How does a protein grip a surface that is greasy in one place and charged in another? This site on the Mth938 domain-containing protein offers strands with hydrophobic side chains and polar backbone groups, loops bearing arginines, and helices bearing acids. A binder has to cover the greasy parts while finding partners for any polar groups it takes away from water.

The target: MTSPTVKALSWGIMEIPDVGNGKDFKLWPGGGREWNWGETGTRHRPGIQVSDIEELITKGATVVVLSRGFENKLRVDAGVLDYLADKNVSVHIAATPEAVTMYNSLAGTTLVGGLFHSTC

The starting nanobody: QVQLVESGGSLVQPGGSLRLSCAASGRTFSIFIFGWFRQAPGKEREFVAAIKLSDGSTNYADSAKGRFTLSRDNTKNTVYLQMNSLKPDDTAVYYCAATPLIEFSPDDEDYAYWGQGTQVTVSS

Here is the predicted structure of the unmutated complex.
């Protein structure tokens, strides 16, 4: 089961073959979808929440990559790190260009999931 | 439970040396960056230096360059800050912190885990 890769990235747009094109995405082994922050009430602060991550874990991710946006405005809520540690899931956090690079490097060989935000 | 425990802080004469340790436990830290921060009384907490546990690469604040050296022991999830040529201005509580960020950051808000600190005092 292979995680989809990000083909192109620019401000406000990510192109992900087999998943779609858009601003924000959840990706997991075998698939992905657009990520709507309203589903969980996510905001830039306190940031990505456990409720945003749970789907990646349910879909089989053993490594997750979390992007903070191009300008690092998106935070990661403190509970996420502990949640992932409890599930024995490795985590990488970076600005979106570096996050995409890391994610794509893992997608061929690991069960990697990711949350991506392509604006600030 | 994740813990970062600093040790090695003490009172030292100007020009002296100290070695601080930070031992991490309670989760896997192999891809984490470990940073040292310090806070003198009445001042903001400031970045000192950071090391990637994975490859040993380092990043130093200007105040630390040439005098302080970071190292790591991956087998113990421990980082060390060797501080030489200490000055009274180095007097502070030194904190160890850890972050899963891929790239170095001098911003204390980017670090998720923190120790309780160890006091370094350089007599004047």
């Amino acid at each position: 089961m292979t995680s989809p890769t990000v083909k192109a990235l620019s401000w406000g747009i990510m192109e992900i073959p087999d998943v779609g094109n858009g601003k924000d995405f959840k990706l997991w082994p075998g698939g992905g979808r657009e990520w709507n922050w309203g589903e969980t009430g996510t905001r830039h602060r306190p940031g990505i929440q456990v409720s945003d991550i749970e789907e990646l874990i349910t879909k089989g991710a053993t490594v997750v990559v979390l992007s903070r946006g191009f300008e690092n405005k998106l935070r990661v809520d403190a509970g996420v790190l502990d949640y992932l540690a409890d599930k024995n899931v490795s985590v990488h956090i970076a600005a979106t260009p570096e996050a995409v690079t890391m994610y794509n490097s893992l997608a061929g060989t690991t069960l990697v999931g990711g949350l991506f935000h392509s604006t600030c | 439970q994740v813990q970062l425990v600093e040790s090695g802080g003490s009172l030292v004469q100007p020009g002296g040396s100290l070695r601080l340790s930070c031992a991490a436990s309670g989760r896997t830290f192999s891809i984490f960056i470990f940073g040292w921060f310090r806070q003198a009384p009445g001042k903001e907490r400031e970045f000192v230096a950071a090391i990637k546990l994975s490859d040993g690469s380092t990043n130093y604040a200007d105040s630390a360059k040439g005098r302080f050296t970071l190292s790591r022991d991956n087998t113990k999830n421990t980082v060390y800050l060797q501080m030489n040529s200490l000055k009274p201005d180095d007097t502070a509580v030194y904190y160890c912190a850890a972050t899963p960020l891929i790239e170095f950051s001098p911003d204390d808000e980017d670090y998720a885990y923190w120790g309780q600190g160890t006091q370094v005092t350089v007599s004047s």

All structures and binding effects here are predicted, and none is measured. Numbering is sequential along each chain, with no antibody scheme.

At the start, the binder's CDR3 loop lays residues 100 to 103 around the target's Ile93, while its Glu109 and Asp110 meet target arginines. Each candidate is compared with the incumbent, the best design so far.

Would isoleucine in place of the binder's Pro100 make binding weaker or stronger? Weaker, the prediction says. Proline rests against the target's Leu81, Val91 and Ile93, and the candidate has no reliable pose. A larger, branched side chain may not fit there.

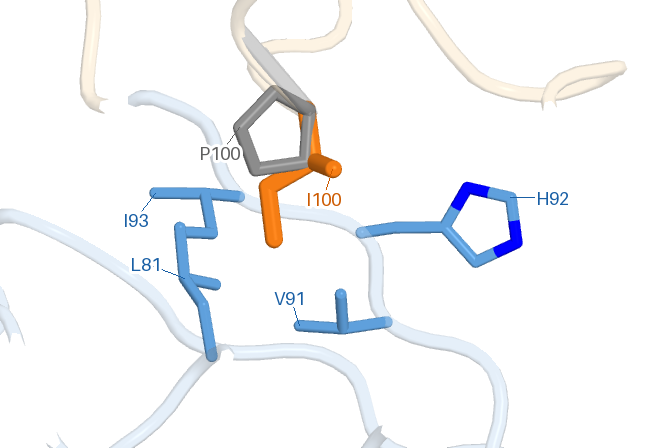
Isoleucine (orange) in place of Pro100 (gray), overlaid on the earlier pose, with target Leu81, Val91 and Ile93 in blue. Each close-up shows one of several predicted models, with close polar atoms joined by dashes; the discussion ignores those that don't recur across predictions.

Would I regret ordering valine in place of the binder's Leu101? No, predicted binding improves. Valine keeps leucine's contact with the target's Ile93 and adds Arg68. Next door, the binder's Glu103 now touches target Ala94 and hydrogen-bonds to the backbone of Ala95, so the shorter side chain may let the loop settle closer. This candidate becomes the incumbent.

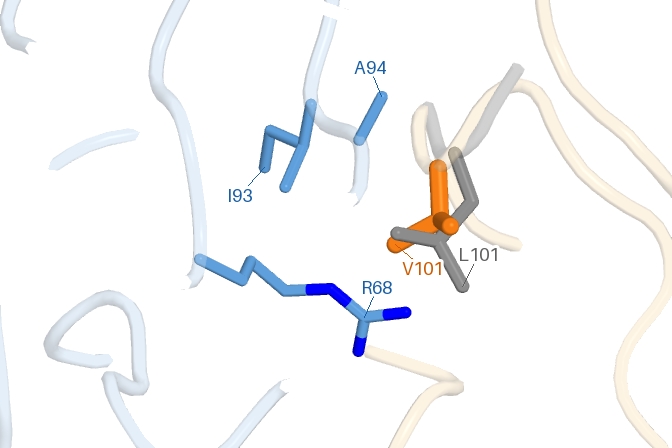
Valine in place of Leu101, with target Arg68, Ile93 and Ala94.

Does histidine in place of the binder's Ile102 tend to improve or spoil binding? It is predicted to spoil it badly. Isoleucine lies against the target's Ala94 and shares a backbone hydrogen bond with Ile93. Histidine yields no dependable pose, perhaps because a flat, polar ring suits that spot poorly.

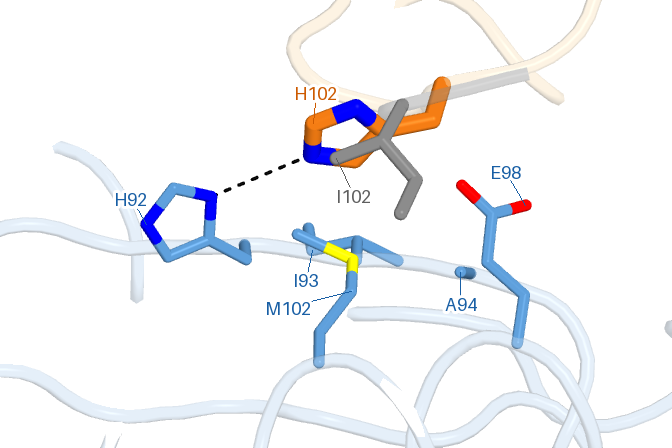
Histidine in place of Ile102, near target His92, Ile93 and Ala94.

Is it favorable to give the binder isoleucine in place of Val101 and leucine in place of Ile102? No, the pair is computed to be very unfavorable. The incumbent's residues cover the target's Arg68, Ile93 and Ala94, whereas the candidate cannot be placed with confidence. Both changes preserve greasiness, which points to shape, though this pair alone cannot assign blame.

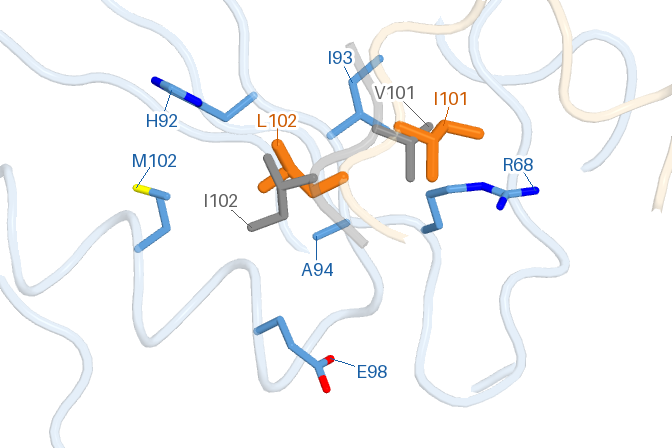
Isoleucine in place of Val101 and leucine in place of Ile102, with target Arg68, Ile93 and Ala94.

What do tyrosine in place of Glu109 and alanine in place of Asp110 do to the binder's affinity? They are expected to reduce it. Glu109 forms salt bridges with the target's Arg45 and Arg75, and Asp110 with Arg68 and Arg75. With both acids gone the pose is uncertain, plausibly because those arginines lose their countercharges.

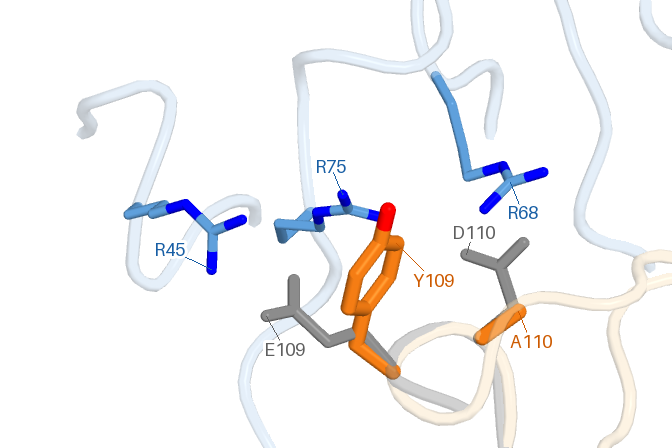
Tyrosine in place of Glu109 and alanine in place of Asp110, overlaid on the earlier pose beside target Arg45, Arg68 and Arg75.

Does tyrosine in place of the binder's Glu103 leave binding intact? No, modelled binding suffers greatly. Glutamate sits near the target's Glu98, so removing its charge looks attractive. But it also touches target Ala94 and hydrogen-bonds to Ala95's backbone, an arrangement a bulky ring may be unable to copy. No trustworthy pose emerges.

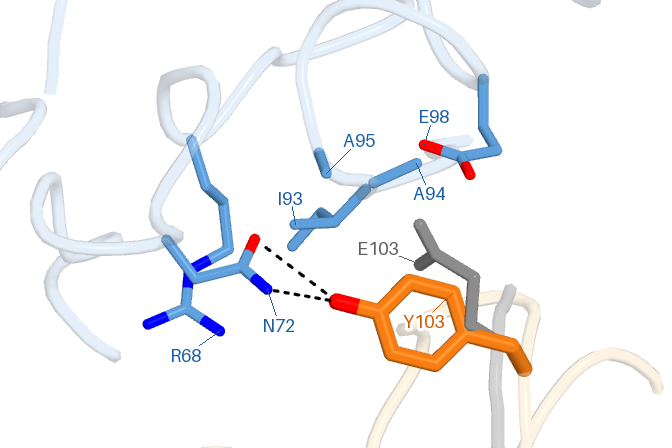
Tyrosine in place of Glu103, with target Ala94, Ala95 and Glu98.

Would the binder hold more weakly or more strongly with glycine in place of Pro100 and leucine in place of Ile102? Far more weakly, by prediction. Both original residues make backbone hydrogen bonds with the target's Ile93, and the candidate has no clear placement. Added flexibility, altered packing or both could be responsible.

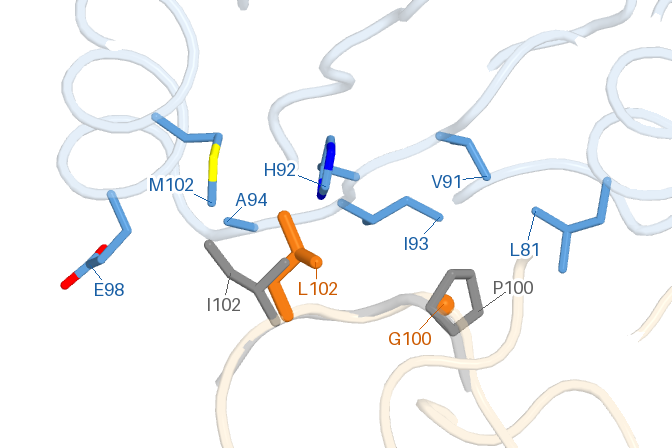
Glycine in place of Pro100 and leucine in place of Ile102, overlaid on the earlier pose near target Val91, Ile93 and Ala94.

Is leucine in place of the binder's Ile102, on its own, an order I'd regret? Probably, since predicted binding gets much worse. Isoleucine's fit against the target's Ile93 and Ala94 gives way to an uncertain pose. Merely moving a branch point does this, so leucine could account for both earlier pairs containing it, though that doesn't clear its partners.

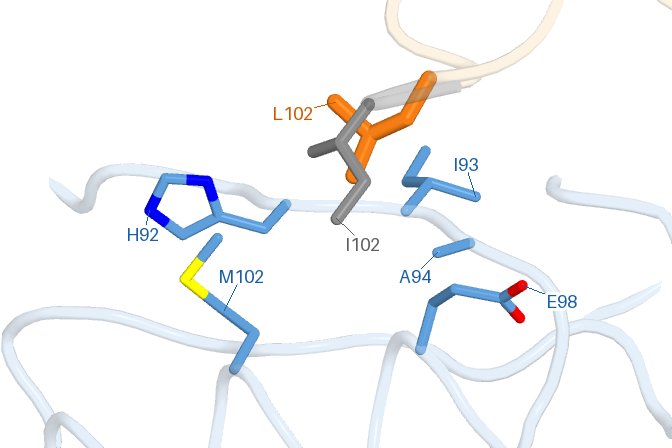
Leucine in place of Ile102, beside target His92, Ala94 and Met102.

Does phenylalanine in place of the binder's Ile102 improve binding or spoil it? It spoils computed binding severely. No convincing pose replaces the contacts with target Ile93 and Ala94, again suggesting that being hydrophobic is not enough here.

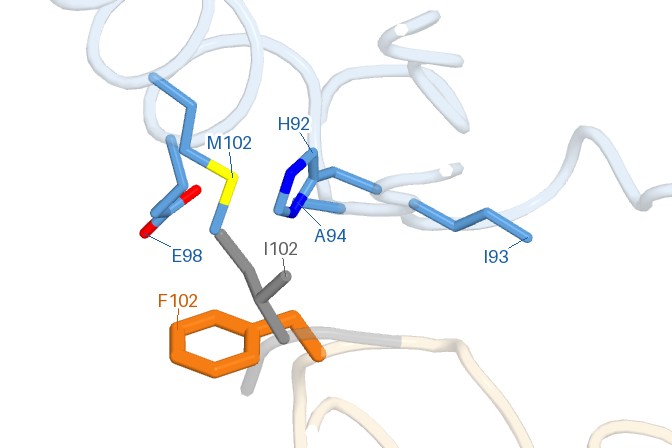
Phenylalanine in place of Ile102, with target Ile93, Ala94 and Met102.

Is glutamine in place of the binder's Asp110 a favorable change? No, it is predicted to be unfavorable. Aspartate pairs with the target's Arg68 and Arg75, while the candidate's placement is unresolved. Glutamine can hydrogen-bond, but it lacks the charge that probably matters here.

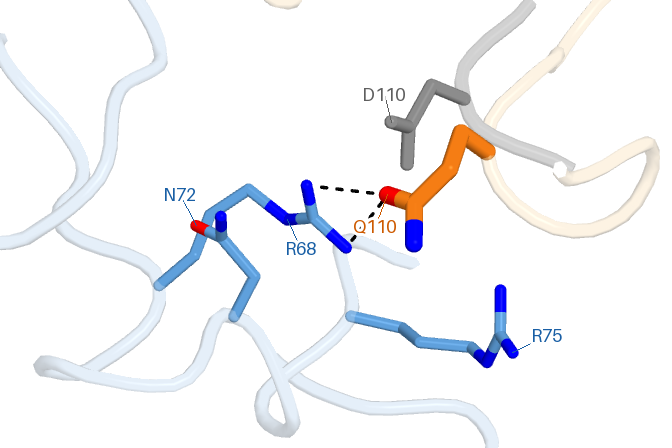
Glutamine in place of Asp110, with target Arg68, Asn72 and Arg75.

What happens to the binder's affinity with valine in place of Pro100 and isoleucine in place of Tyr113? Predicted affinity falls steeply. Both original residues touch the target's Leu81, with proline also bonding to Ile93's backbone and tyrosine to Asp82. The candidate has no reliable pose, and neither change can be singled out.

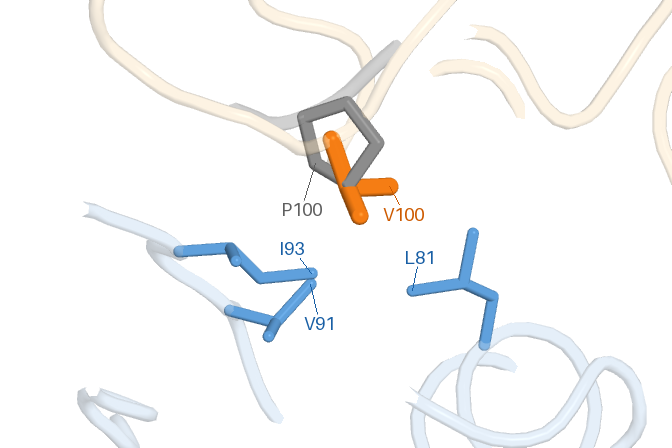
Valine in place of Pro100, overlaid on the earlier pose beside target Leu81, Val91 and Ile93.

Does alanine in place of the binder's Pro100 leave binding intact? Yes, and predicted binding improves greatly. Alanine lets go of the target's Leu81 but keeps Val91 and Ile93, backbone bond included. In CDR1, the binder's Arg27 moves its hydrogen bond from the backbone of target Leu81 to that of Ala85, and binder Phe29 gains contact with target Asn88 and Ser90. The binder's Tyr113 loses its bond to target Asp82. A small residue without proline's ring may let the nanobody reseat itself. Ala100 joins Val101 in the incumbent.

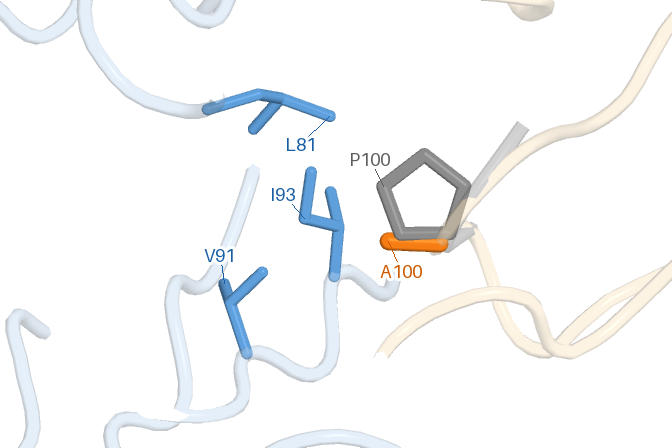
Alanine in place of Pro100, with target Leu81, Val91 and Ile93.

Would serine in place of the binder's Asp110 weaken or strengthen binding? It is expected to weaken it sharply. The salt bridges to target Arg68 and Arg75 give way to an unsettled pose. As with glutamine, the missing charge is the likely cause.

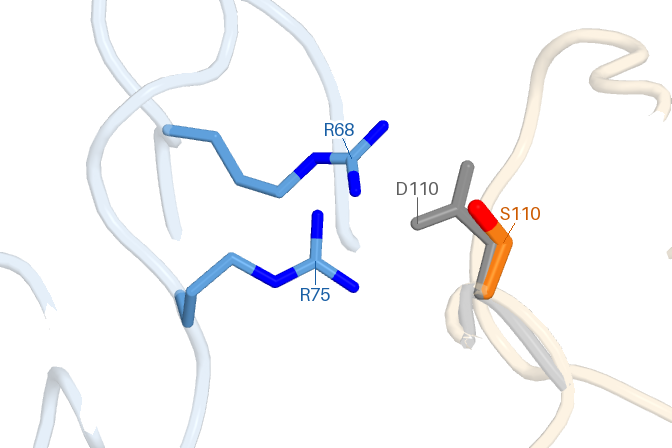
Serine in place of Asp110, overlaid on the earlier pose near target Arg68 and Arg75.

Would I regret ordering phenylalanine in place of the binder's Tyr113? Not really, as predicted binding is about the same. Tyrosine leans on the target's Leu81, which phenylalanine only grazes. With the bond to target Asp82 already absent, the hydroxyl seems to add little. The incumbent keeps tyrosine.

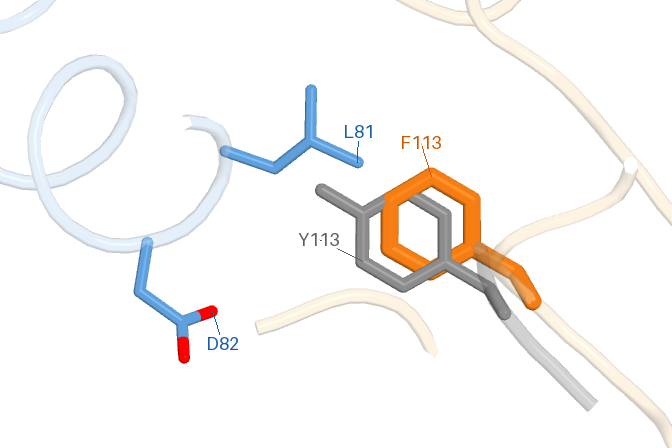
Phenylalanine in place of Tyr113, with target Leu81 and Asp82.

Do isoleucine in place of Phe29 and histidine in place of Phe32, both in the binder's CDR1, improve or spoil binding? They are predicted to improve it. Position 29 keeps the target's Asn88 and Ser90 but drops Val89. Phe32 has no consistent contact, whereas histidine hydrogen-bonds to the backbone of target Val91 and rests against His92. Val91 also gains contact with the binder's Ser30 and loses it with Ala100. The new hydrogen bond may help, but the changes are only tested together, and both enter the incumbent.

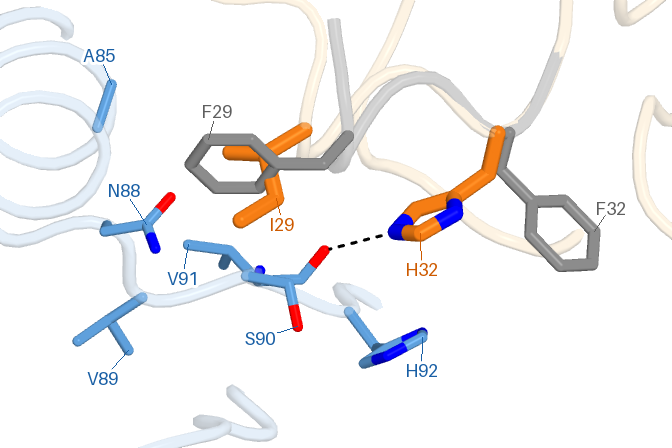
Isoleucine in place of Phe29 and histidine in place of Phe32, with target Asn88, Ser90, Val91 and His92.

Are aspartate in place of Arg27 and aspartate in place of His32 favorable for the binder? No, they are modelled as highly unfavorable. Position 27 still touches the target's Ala85 but now brings a negative charge near Asp86. Position 32 loses its hold on target Val91 and His92. Repulsion, lost contacts or both may outweigh the bond that binder Tyr113 regains with target Asp82.

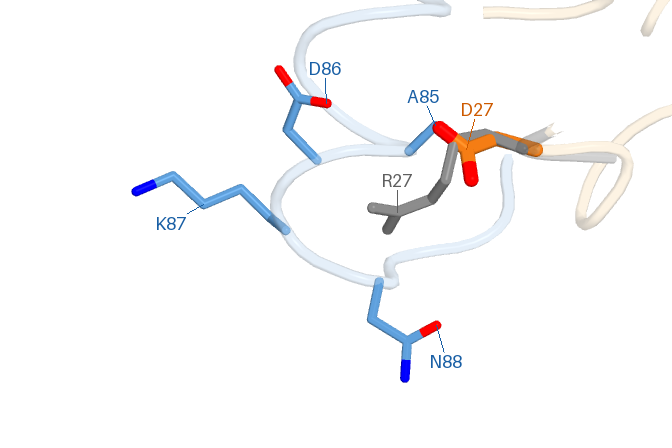
Aspartate in place of Arg27, with target Ala85, Asp86 and Asn88.

What does arginine in place of the binder's Ile102 do to affinity? It greatly reduces the predicted affinity. Arginine keeps the backbone bond to target Ile93, still touches His92 and Met102, and adds a hydrogen bond to His92, but loses Ala94. Elsewhere, binder Asp107 and Tyr113 gain polar links to target Arg75 and Asp82. Meanwhile binder Ile29 and His32 lose their packing against target Asn88 and His92, and binder Ala100 loses its backbone bond to Ile93. The long side chain may disturb the fit along the strand.

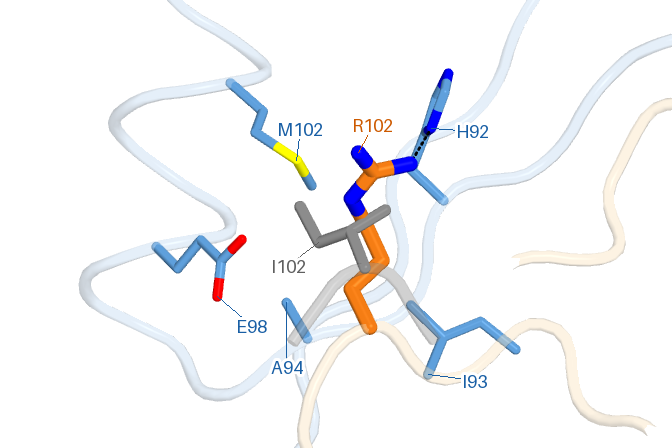
Arginine in place of Ile102, with target His92, Ile93, Ala94 and Met102.

The best design overall carries Ile29, His32, Ala100 and Val101. It is predicted to bind far better than the start, with a confidently modelled interface.

Its sequence: QVQLVESGGSLVQPGGSLRLSCAASGRTISIHIFGWFRQAPGKEREFVAAIKLSDGSTNYADSAKGRFTLSRDNTKNTVYLQMNSLKPDDTAVYYCAATAVIEFSPDDEDYAYWGQGTQVTVSS

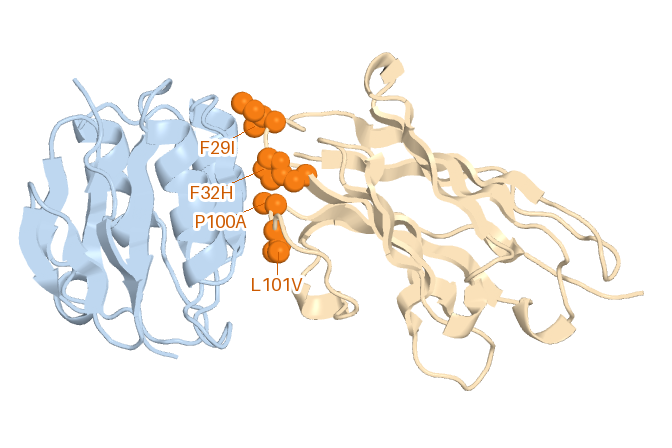
The final complex, with the target pale blue, the binder pale orange and the changed side chains as orange spheres.

The predictions favor a binder that fits closely along the target's strand from Ser90 to Ala94. In CDR3, that means a small alanine at 100, a compact valine at 101 and isoleucine at 102, with the backbones of 100 and 102 bonding to target Ile93. Glutamate at 103 is preferred to tyrosine despite the nearby like charge. The target's arginines call for acids, most clearly at binder position 110, with Glu109 alongside. In CDR1, Ile29 and His32 are favored as a pair, the histidine reaching the strand's backbone, while binder position 113 accepts either tyrosine or phenylalanine.

The same predictions argue against a bulky branched residue at 100, a neutral one at 110, and aspartates together at 27 and 32. Above all, they argue against replacing Ile102, where even its isomer leucine fares far worse.